The target is a DUF1798 domain-containing protein from Bacillaceae, and the binder is a 116-residue nanobody. The binding site spans helices and their adjoining loops.

Target sequence: MKDYKELLQLTQKLLSYVDTLSLKYIQVRETGESGDFFGEVKPFADEVKEVNDEWKKQAYEWIKDVGPKNLYHQQIDSASEHIETISVQAFFPNTSRSRFNDVVASAKFILTSIIHEIEGESLK

Starting nanobody: EVQLVESGGGLVQAGGSLRLSCAASGSISRIRQRGWYRQAPGKQRVVVASIFSDGITYYSNSVKGRFTISRDNAKNTVYLQMNSLKPEDTAVYYCWLYLFSGDFYWGQGTQVTVSS

Predicted structure:
Amino acid sequence: MKDYKELLQLTQKLLSYVDTLSLKYIQVRETGESGDFFGEVKPFADEVKEVNDEWKKQAYEWIKDVGPKNLYHQQIDSASEHIETISVQAFFPNTSRSRFNDVVASAKFILTSIIHEIEGESLK
Amino acid sequence: EVQLVESGGGLVQAGGSLRLSCAASGSISRIRQRGWYRQAPGKQRVVVASIFSDGITYYSNSVKGRFTISRDNAKNTVYLQMNSLKPEDTAVYYCWLYLFSGDFYWGQGTQVTVSS
């Protein structure tokens, strides 16, 4: 029986990245200054991409293996794309606050849903 | 492989204008962000303008209102219109392309020199 511990850890790590990006976005909006693209933005985005790609692979496998209710490939695709987008756009002040917050909320909803499903499975 | 070729640099008097072009060729996957950075002697590379896949643009505070980035997707080309040029804009300007694959490309650069 698989316990999906690694998927849980990757999902939690992506949530922490999303929280970091949200704080950075607030900072960037207040100053009007972008992040240092070569020293900060690209290195962080590349780090997020590595985790995001492995997460997406394992999340697809989890859906195939378990068939969780109300979680499908399309939602994994959406969360992955949102995380890719904010991993760079959070460092730039020109994205509207409401658009940024919507993308963050959408990604976090999927990530927390997966955590709850995995943790609910282990309690059963 | 992706190749980027910049053109349009040169010597111009303060207050003048230049238009930079950057043609991309090769196997170009999904573009996350593309734009221009510049580097003056002894200074760090600074992104001056970029455009995201959704068409949203960014300008550094030092060039906002004076520079305009645009793209022609049919030609895989990005442009930088530089107006009201100042001696502080003197640098080598590089176009760049950042793909969703994580790959990052830049050209060999074009010199812009603004005389006082």
């Amino acid at each position: 029986m698989k316990d999906y511990k690694e998927l849980l850890q990757l999902t939690q790590k992506l949530l922490s990245y999303v929280d970091t990006l949200s704080l950075k976005y607030i900072q960037v909006r207040e100053t009007g200054e972008s992040g240092d693209f070569f020293g900060e933005v690209k290195p962080f985005a590349d780090e997020v991409k590595e985790v995001n790609d492995e997460w997406k692979k394992q999340a697809y496998e989890w859906i195939k293996d378990v068939g969780p209710k109300n979680l499908y490939h399309q939602q994994i695709d959406s969360a992955s794309e949102h995380i890719e987008t904010i991993s760079v756009q959070a460092f730039f002040p020109n994205t509207s606050r409401s658009r940024f917050n919507d993308v963050v909320a959408s990604a976090k909803f999927i990530l927390t849903s997966i955590i709850h499903e995995i943790e609910g499975e282990s309690l059963k | 492989e992706v190749q980027l070729v910049e053109s349009g640099g040169g010597l111009v008097q303060a207050g003048g204008s230049l238009r930079l072009s950057c043609a991309a060729s090769g196997s170009i996957s999904r573009i996350r962000q593309r734009g221009w950075y510049r580097q003056a002697p002894g200074k760090q590379r600074v992104v001056v303008a970029s455009i995201f896949s959704d068409g949203i643009t960014y300008y550094s505070n030092s060039v906002k209102g004076r520079f305009t980035i645009s793209r022609d997707n049919a030609k895989n080309t990005v442009y930088l219109q530089m107006n009201s040029l100042k001696p502080e804009d003197t640098a080598v300007y590089y176009c760049w392309l950042y793909l969703f694959s994580g790959d990052f490309y830049w050209g060999q650069g074009t010199q812009v020199t603004v005389s006082s």

Numbering is sequential along each chain, with no antibody scheme. Initially, the binder's CDR3 and framework cover target F37 and F38, while CDR2 lies against target V88, Q89 and the F92–N94 loop. Binder R30 and D54 form salt bridges with target E84 and R99, respectively.

Each trial modifies the best design so far, called the baseline. All structures and binding effects are computed predictions, not measurements.

## Trial 1: S50->Q/I56->F

Versus the baseline, the S50->Q/I56->F variant is predicted to be a far weaker binder. In CDR2, S50 grazes target F92 and I56 rests against target N94. Both replacements are larger, so crowding is possible, but the variant has no reliable pose and neither change can be singled out.

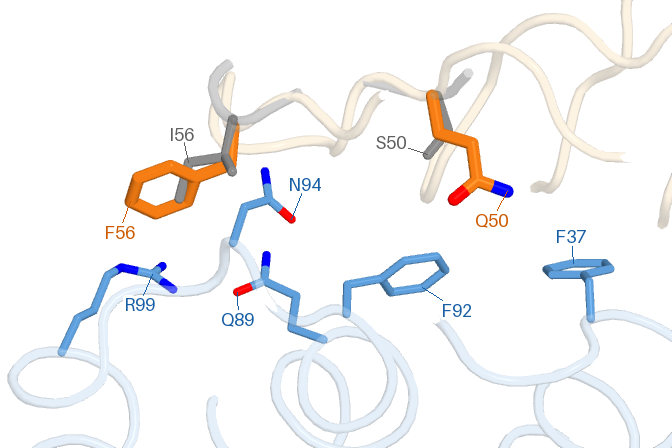
S50->Q/I56->F near target F92 and N94, with old side chains gray, new ones orange and target residues blue. Each close-up shows one of several predicted models, with close polar atoms joined by dashes; some don't hold up in repeat predictions, and the text doesn't count them.

## Trial 2: I56->H/Y58->L

The model suggests that I56->H/Y58->L severely hinders recognition of the target. Binder Y58 hydrogen-bonds to target S34 and lies against target F92 and P93. Leucine lacks both its ring and its hydroxyl, while histidine makes binder position 56 more polar. Either could matter, but the new contacts cannot be placed with confidence.

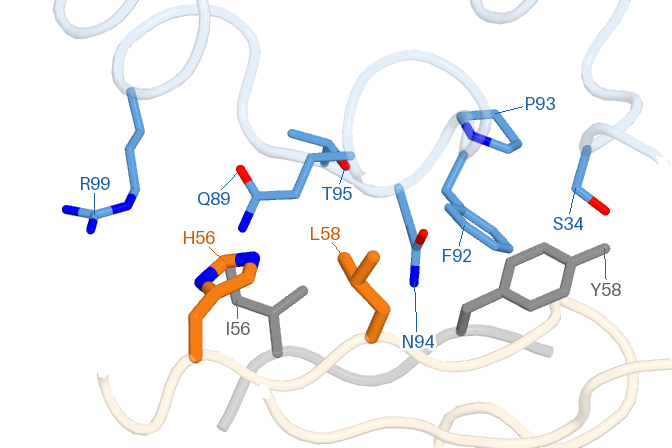
I56->H/Y58->L beside target S34, F92, P93 and N94.

## Trial 3: T57->S/F104->Y

For T57->S/F104->Y, the prediction is weakened binding relative to the baseline. Binder S57 keeps the backbone hydrogen bond to target N94, and Y104 in CDR3 still covers target F37, F38 and K42. These preserved contacts do not explain the loss. Elsewhere, binder R30 loses its salt bridge, although CDR3 gains contact with target V88 and K49.

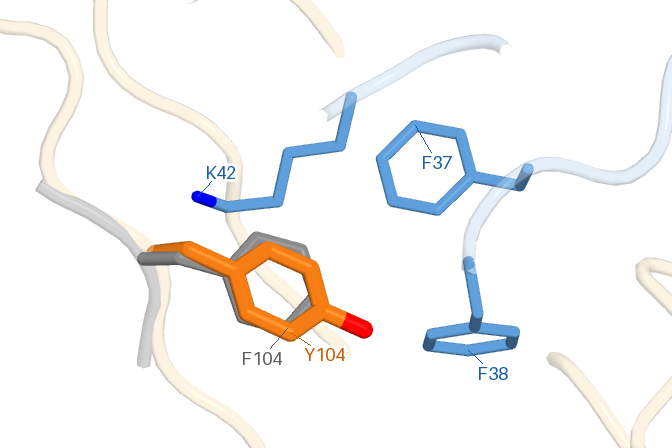
F104->Y against target F37, F38 and K42.

## Trial 4: I56->Q/Y98->K

I56->Q/Y98->K amounts to a large predicted setback. In CDR3, Y98 leans on target F37 and K42 and hydrogen-bonds to target D46. Lysine removes the ring and may bring positive charge near target K42, while binder Q56 replaces a hydrophobic side chain. Without a dependable pose, these explanations remain tentative.

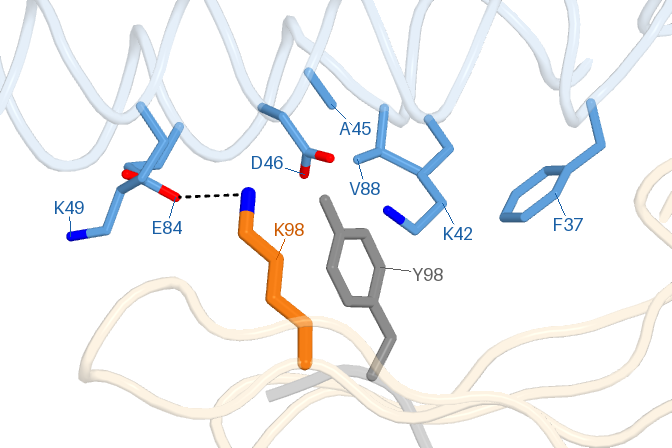
Y98->K near target F37, K42 and D46.

## Trial 5: Y58->F/F100->D

As a variant of the baseline, Y58->F/F100->D is expected to bind more weakly. Binder F58 keeps its packing but lacks the hydroxyl that bonds to target S34. In CDR3, D100 gains a backbone hydrogen bond to target K49, yet replaces ring packing on target E84 with a probably repulsive negative charge. Binder R30 also loses its salt bridge to that glutamate.

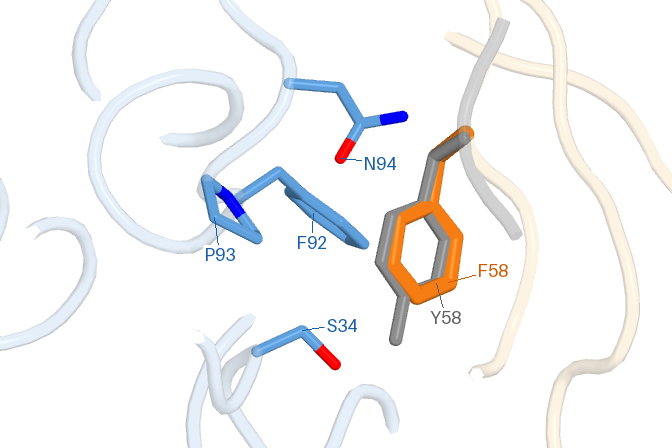
Y58->F beside target S34, F92 and P93.

## Trial 6: I56->L/Y98->W

In this model, I56->L/Y98->W appears to leave the nanobody better at binding the target. Binder W98 gives up the hydrogen bond to target D46 but extends its packing from target F37 and K42 to A45 and V88. Binder L56 only brushes target N94 and T95. The broader ring plausibly suits this largely hydrophobic patch, though neither change is tested alone. Both enter the baseline.

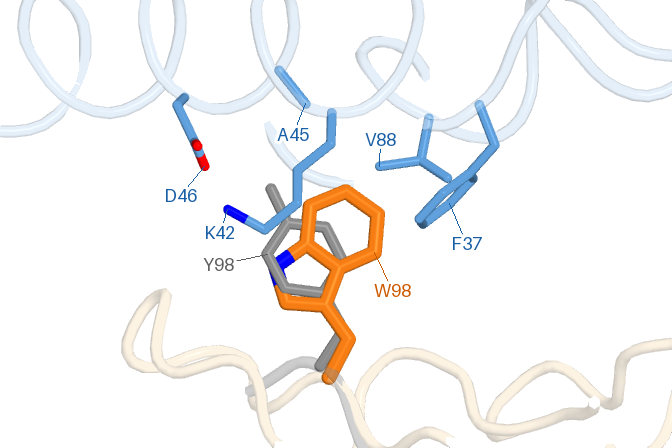
Y98->W among target F37, K42, A45 and V88.

## Trial 7: D54->Q/W98->H

Against the baseline, D54->Q/W98->H is predicted to be much the weaker binder. In CDR2, Q54 forfeits the salt bridge to target R99 and scarcely reaches target Q89. Binder H98 loses tryptophan's broad packing, retaining only a glancing contact with target V88. Lost charge pairing and hydrophobic coverage may both contribute.

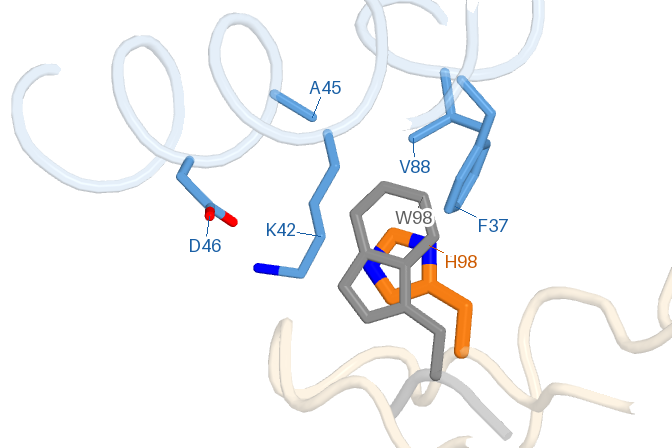
W98->H near target F37, K42, A45 and V88.

## Trial 8: R32->A/F104->L

The model suggests that R32->A/F104->L greatly impairs recognition. In CDR1, R32 hydrogen-bonds to target S87 and the E84 backbone, which alanine's side chain cannot do. Binder L104 keeps target F37 and K42 but releases F38, and framework Y37 and V47 lose their packing on the target's aromatic pair. New contacts elsewhere apparently cannot compensate.

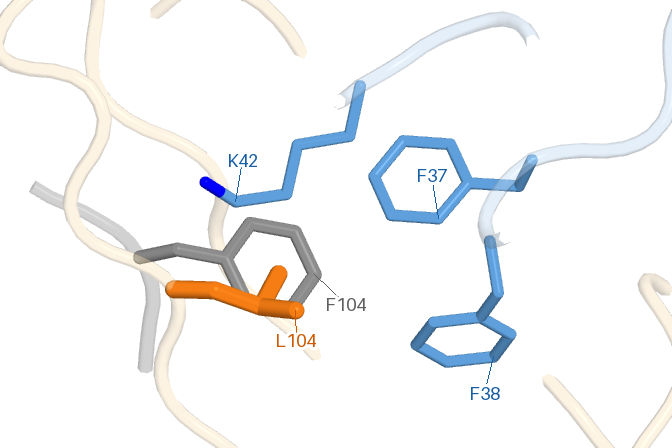
F104->L beside target F37, F38 and K42.

## Trial 9: S50->Y/S101->Q

For S50->Y/S101->Q, computed binding is sharply weakened. Binder S50 and S101 make only marginal contact with target F92 and K49, respectively, but that need not mean there is room for larger side chains. The variant yields no trustworthy pose, leaving the cause unresolved.

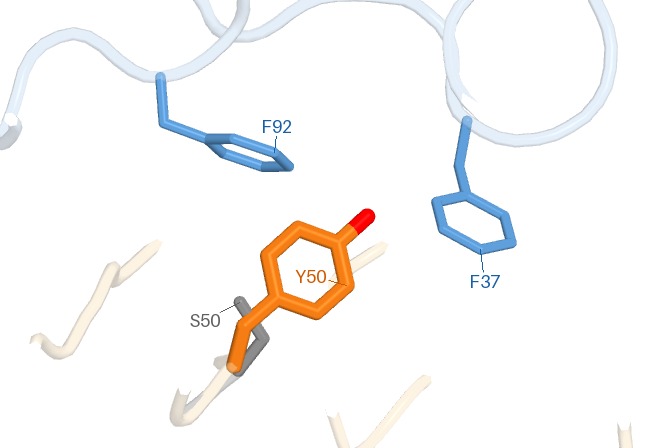
S50->Y near target F37 and F92.

## Trial 10: L56->R/G102->S

L56->R/G102->S comes out roughly neutral in the prediction. Binder R56 hydrogen-bonds to target T95 but approaches the like-charged target R99. In CDR3, S102 turns glycine's faint contacts into a hydrogen bond to target D46 and packing against target K49. Repulsion may offset these gains, and neither change is kept.

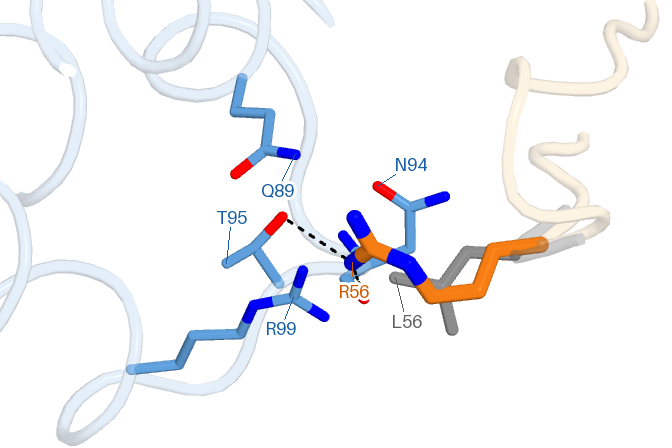
L56->R near target N94, T95 and R99.

## Trial 11: D54->Y/Y58->F

As a variant of the baseline, D54->Y/Y58->F is a weaker predicted binder. Binder Y54 trades the salt bridge with target R99 for hydrogen bonding and packing with target Q89, which binder F52 stops covering. Binder F58 loses the bond to target S34 and packing on target P93. Both trials removing this hydroxyl fare worse, but each includes another change.

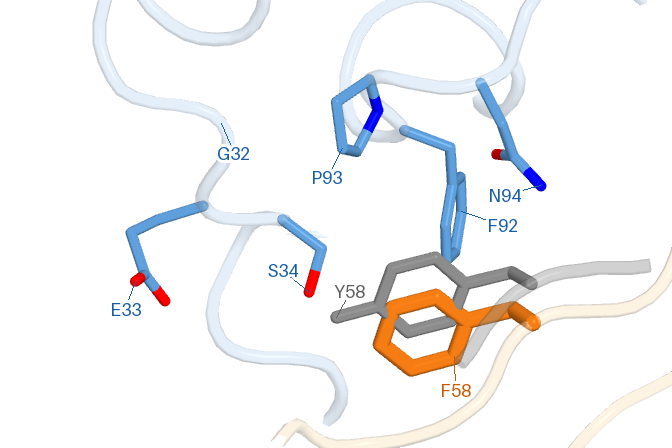
Y58->F near target S34, F92 and P93.

## Trial 12: S50->Q/F52->S

In this model, S50->Q/F52->S appears to improve binding. Binder Q50 now presses against target F92 and hydrogen-bonds to target S34. Binder S52 keeps target F92 but relinquishes V88 and Q89, while binder Q33 reaches target F92 and binder L56 reaches target Q89. Some framework packing and binder T57's backbone bond are lost.

Since Q50 also features in trial 1, its setting seems to matter: shrinking position 52 may make room, or F56 may have caused the earlier loss. Both changes are carried forward.

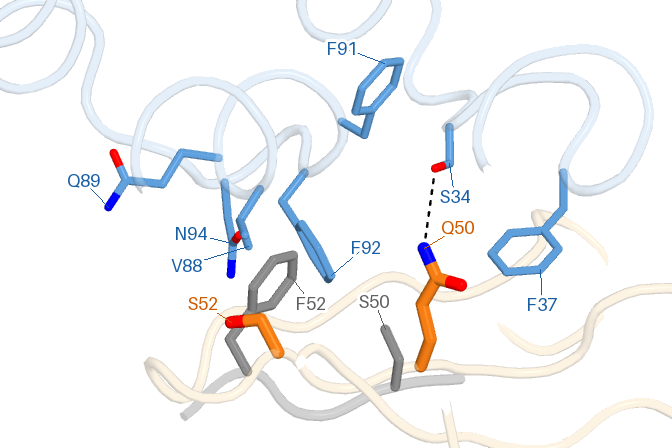
S50->Q/F52->S near target S34, V88, Q89 and F92.

## Trial 13: Q33->T/L99->F

Versus the baseline, Q33->T/L99->F is predicted to be the stronger binder. In CDR1, T33 preserves packing on target F92, while binder position 99 has no persistent target contact before or after. The benefit may be indirect, through loop shape or seating: framework R45 and V47 regain target F38 and F37, and binder N61 bonds to the target T31 backbone. Binder Q50 loses its hydrogen bond, and binder W106 leaves target F38. This variant becomes the baseline.

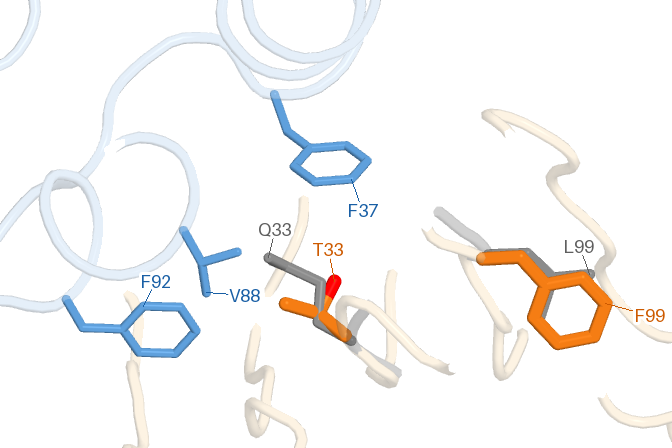
Q33->T/L99->F with target F37, V88 and F92.

## Trial 14: S52->V/F100->Y

The model suggests that S52->V/F100->Y hinders recognition. Binder V52 still meets target F92, while binder Y100 keeps target E84 but loses V88. Binder R32 switches from target S87 to a salt bridge with target D46. The added hydroxyl may shift the ring, although valine's effect cannot be separated.

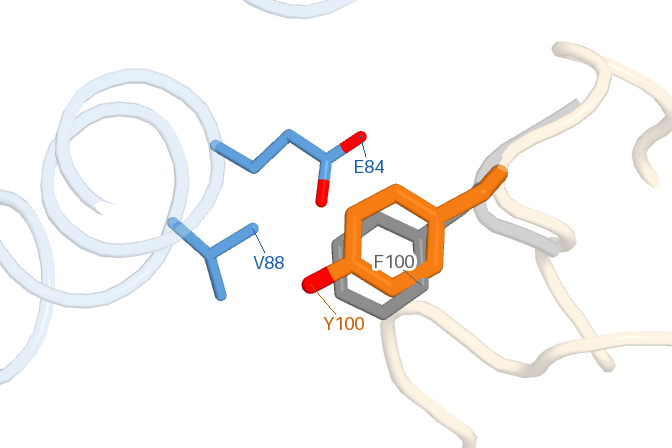
F100->Y beside target E84 and V88.

## Trial 15: F100->L/S101->D

For F100->L/S101->D, the prediction is reduced binding. Binder L100 fails to reproduce the ring's packing on target E84 and V88, a plausible cost. Binder D101, like serine, merely skims target K49 despite their opposite charges. Binder R32 again exchanges target S87 for D46, and framework N61 loses hydrogen bonds.

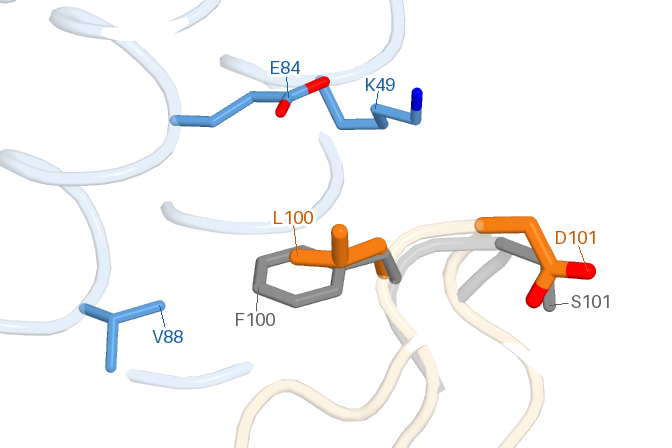
F100->L/S101->D near target K49, E84 and V88.

## Trial 16: S101->Q/G102->H

S101->Q/G102->H is a major predicted setback. These small CDR3 residues lightly touch target K42, D46 and K49, whereas their replacements make no lasting contact. Binder R32 again moves from target S87 to D46, and binder N61 releases target T31. Direct contacts hardly explain so large a loss, but the added bulk may distort the loop.

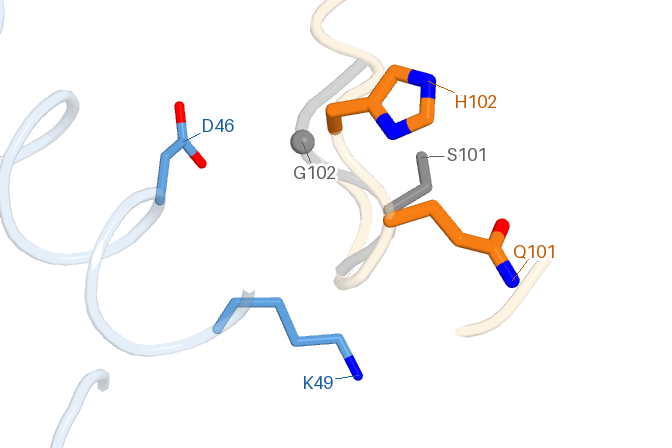
S101->Q/G102->H near target D46 and K49.

## Trial 17: R30->N/L56->A

As a variant of the baseline, R30->N/L56->A is expected to bind far more weakly. Neutral N30 in CDR1 loses the salt bridge to target E84. Binder A56 retains target F92 but seems too short to reach Q89 and N94. Binder R32 also leaves target S87 for D46, so several losses may combine.

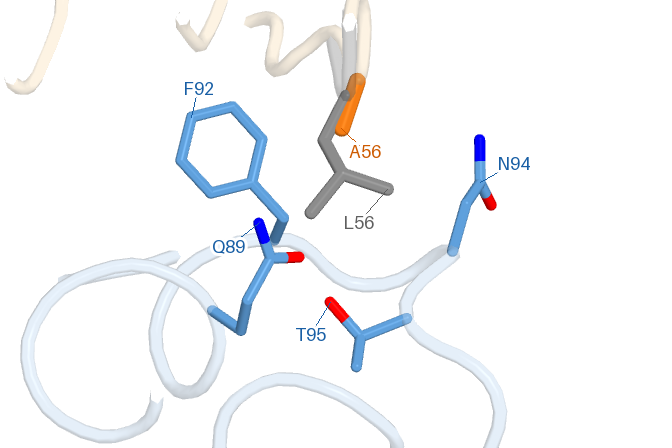
L56->A beside target Q89, F92 and N94.

## The final design

The best design comes from trial 13 and carries Q33->T/S50->Q/F52->S/I56->L/Y98->W/L99->F. It is predicted to bind far better than the start, with a confidently modelled interface.

Final sequence: EVQLVESGGGLVQAGGSLRLSCAASGSISRIRTRGWYRQAPGKQRVVVAQISSDGLTYYSNSVKGRFTISRDNAKNTVYLQMNSLKPEDTAVYYCWLWFFSGDFYWGQGTQVTVSS

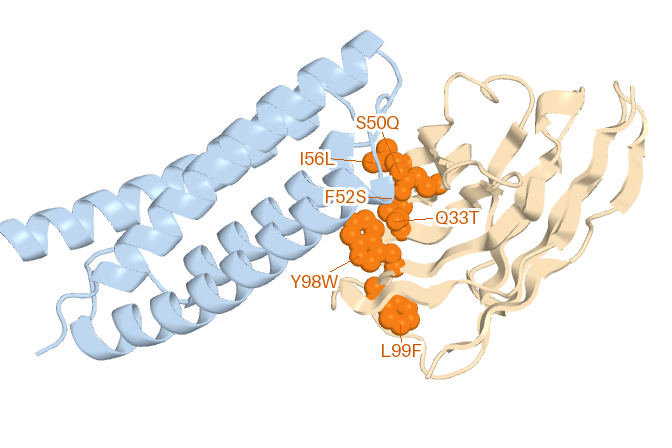
The final complex, with the target pale blue, the binder pale orange and side chains that differ from the start as orange spheres.

## What the predictions favor

Around target F37, F38 and K42, the predictions favor broad aromatic coverage from binder W96, W98 and F104, supported by framework Y37, R45 and V47. Around target F92, they favor binder T33, Q50 paired with a small S52, an aliphatic L56, and Y58 with its hydroxyl. Binder F100 supplies a ring against target E84 and V88, while binder F99 may help indirectly.

The favored polar contacts join binder R30 to target E84, binder R32 to target S87, and binder D54 to target Q89. Framework N61 and K64 add hydrogen bonds along target T31–E33.

Because the changes come in pairs, individual preferences remain inferences. The predictions argue against removing either CDR1 arginine, replacing D54, shrinking the rings at binder positions 58, 98, 100 and 104, or adding a hydroxyl to F100 or F104. They also discourage bulk at binder positions 101 and 102 and negative charge beside target E84.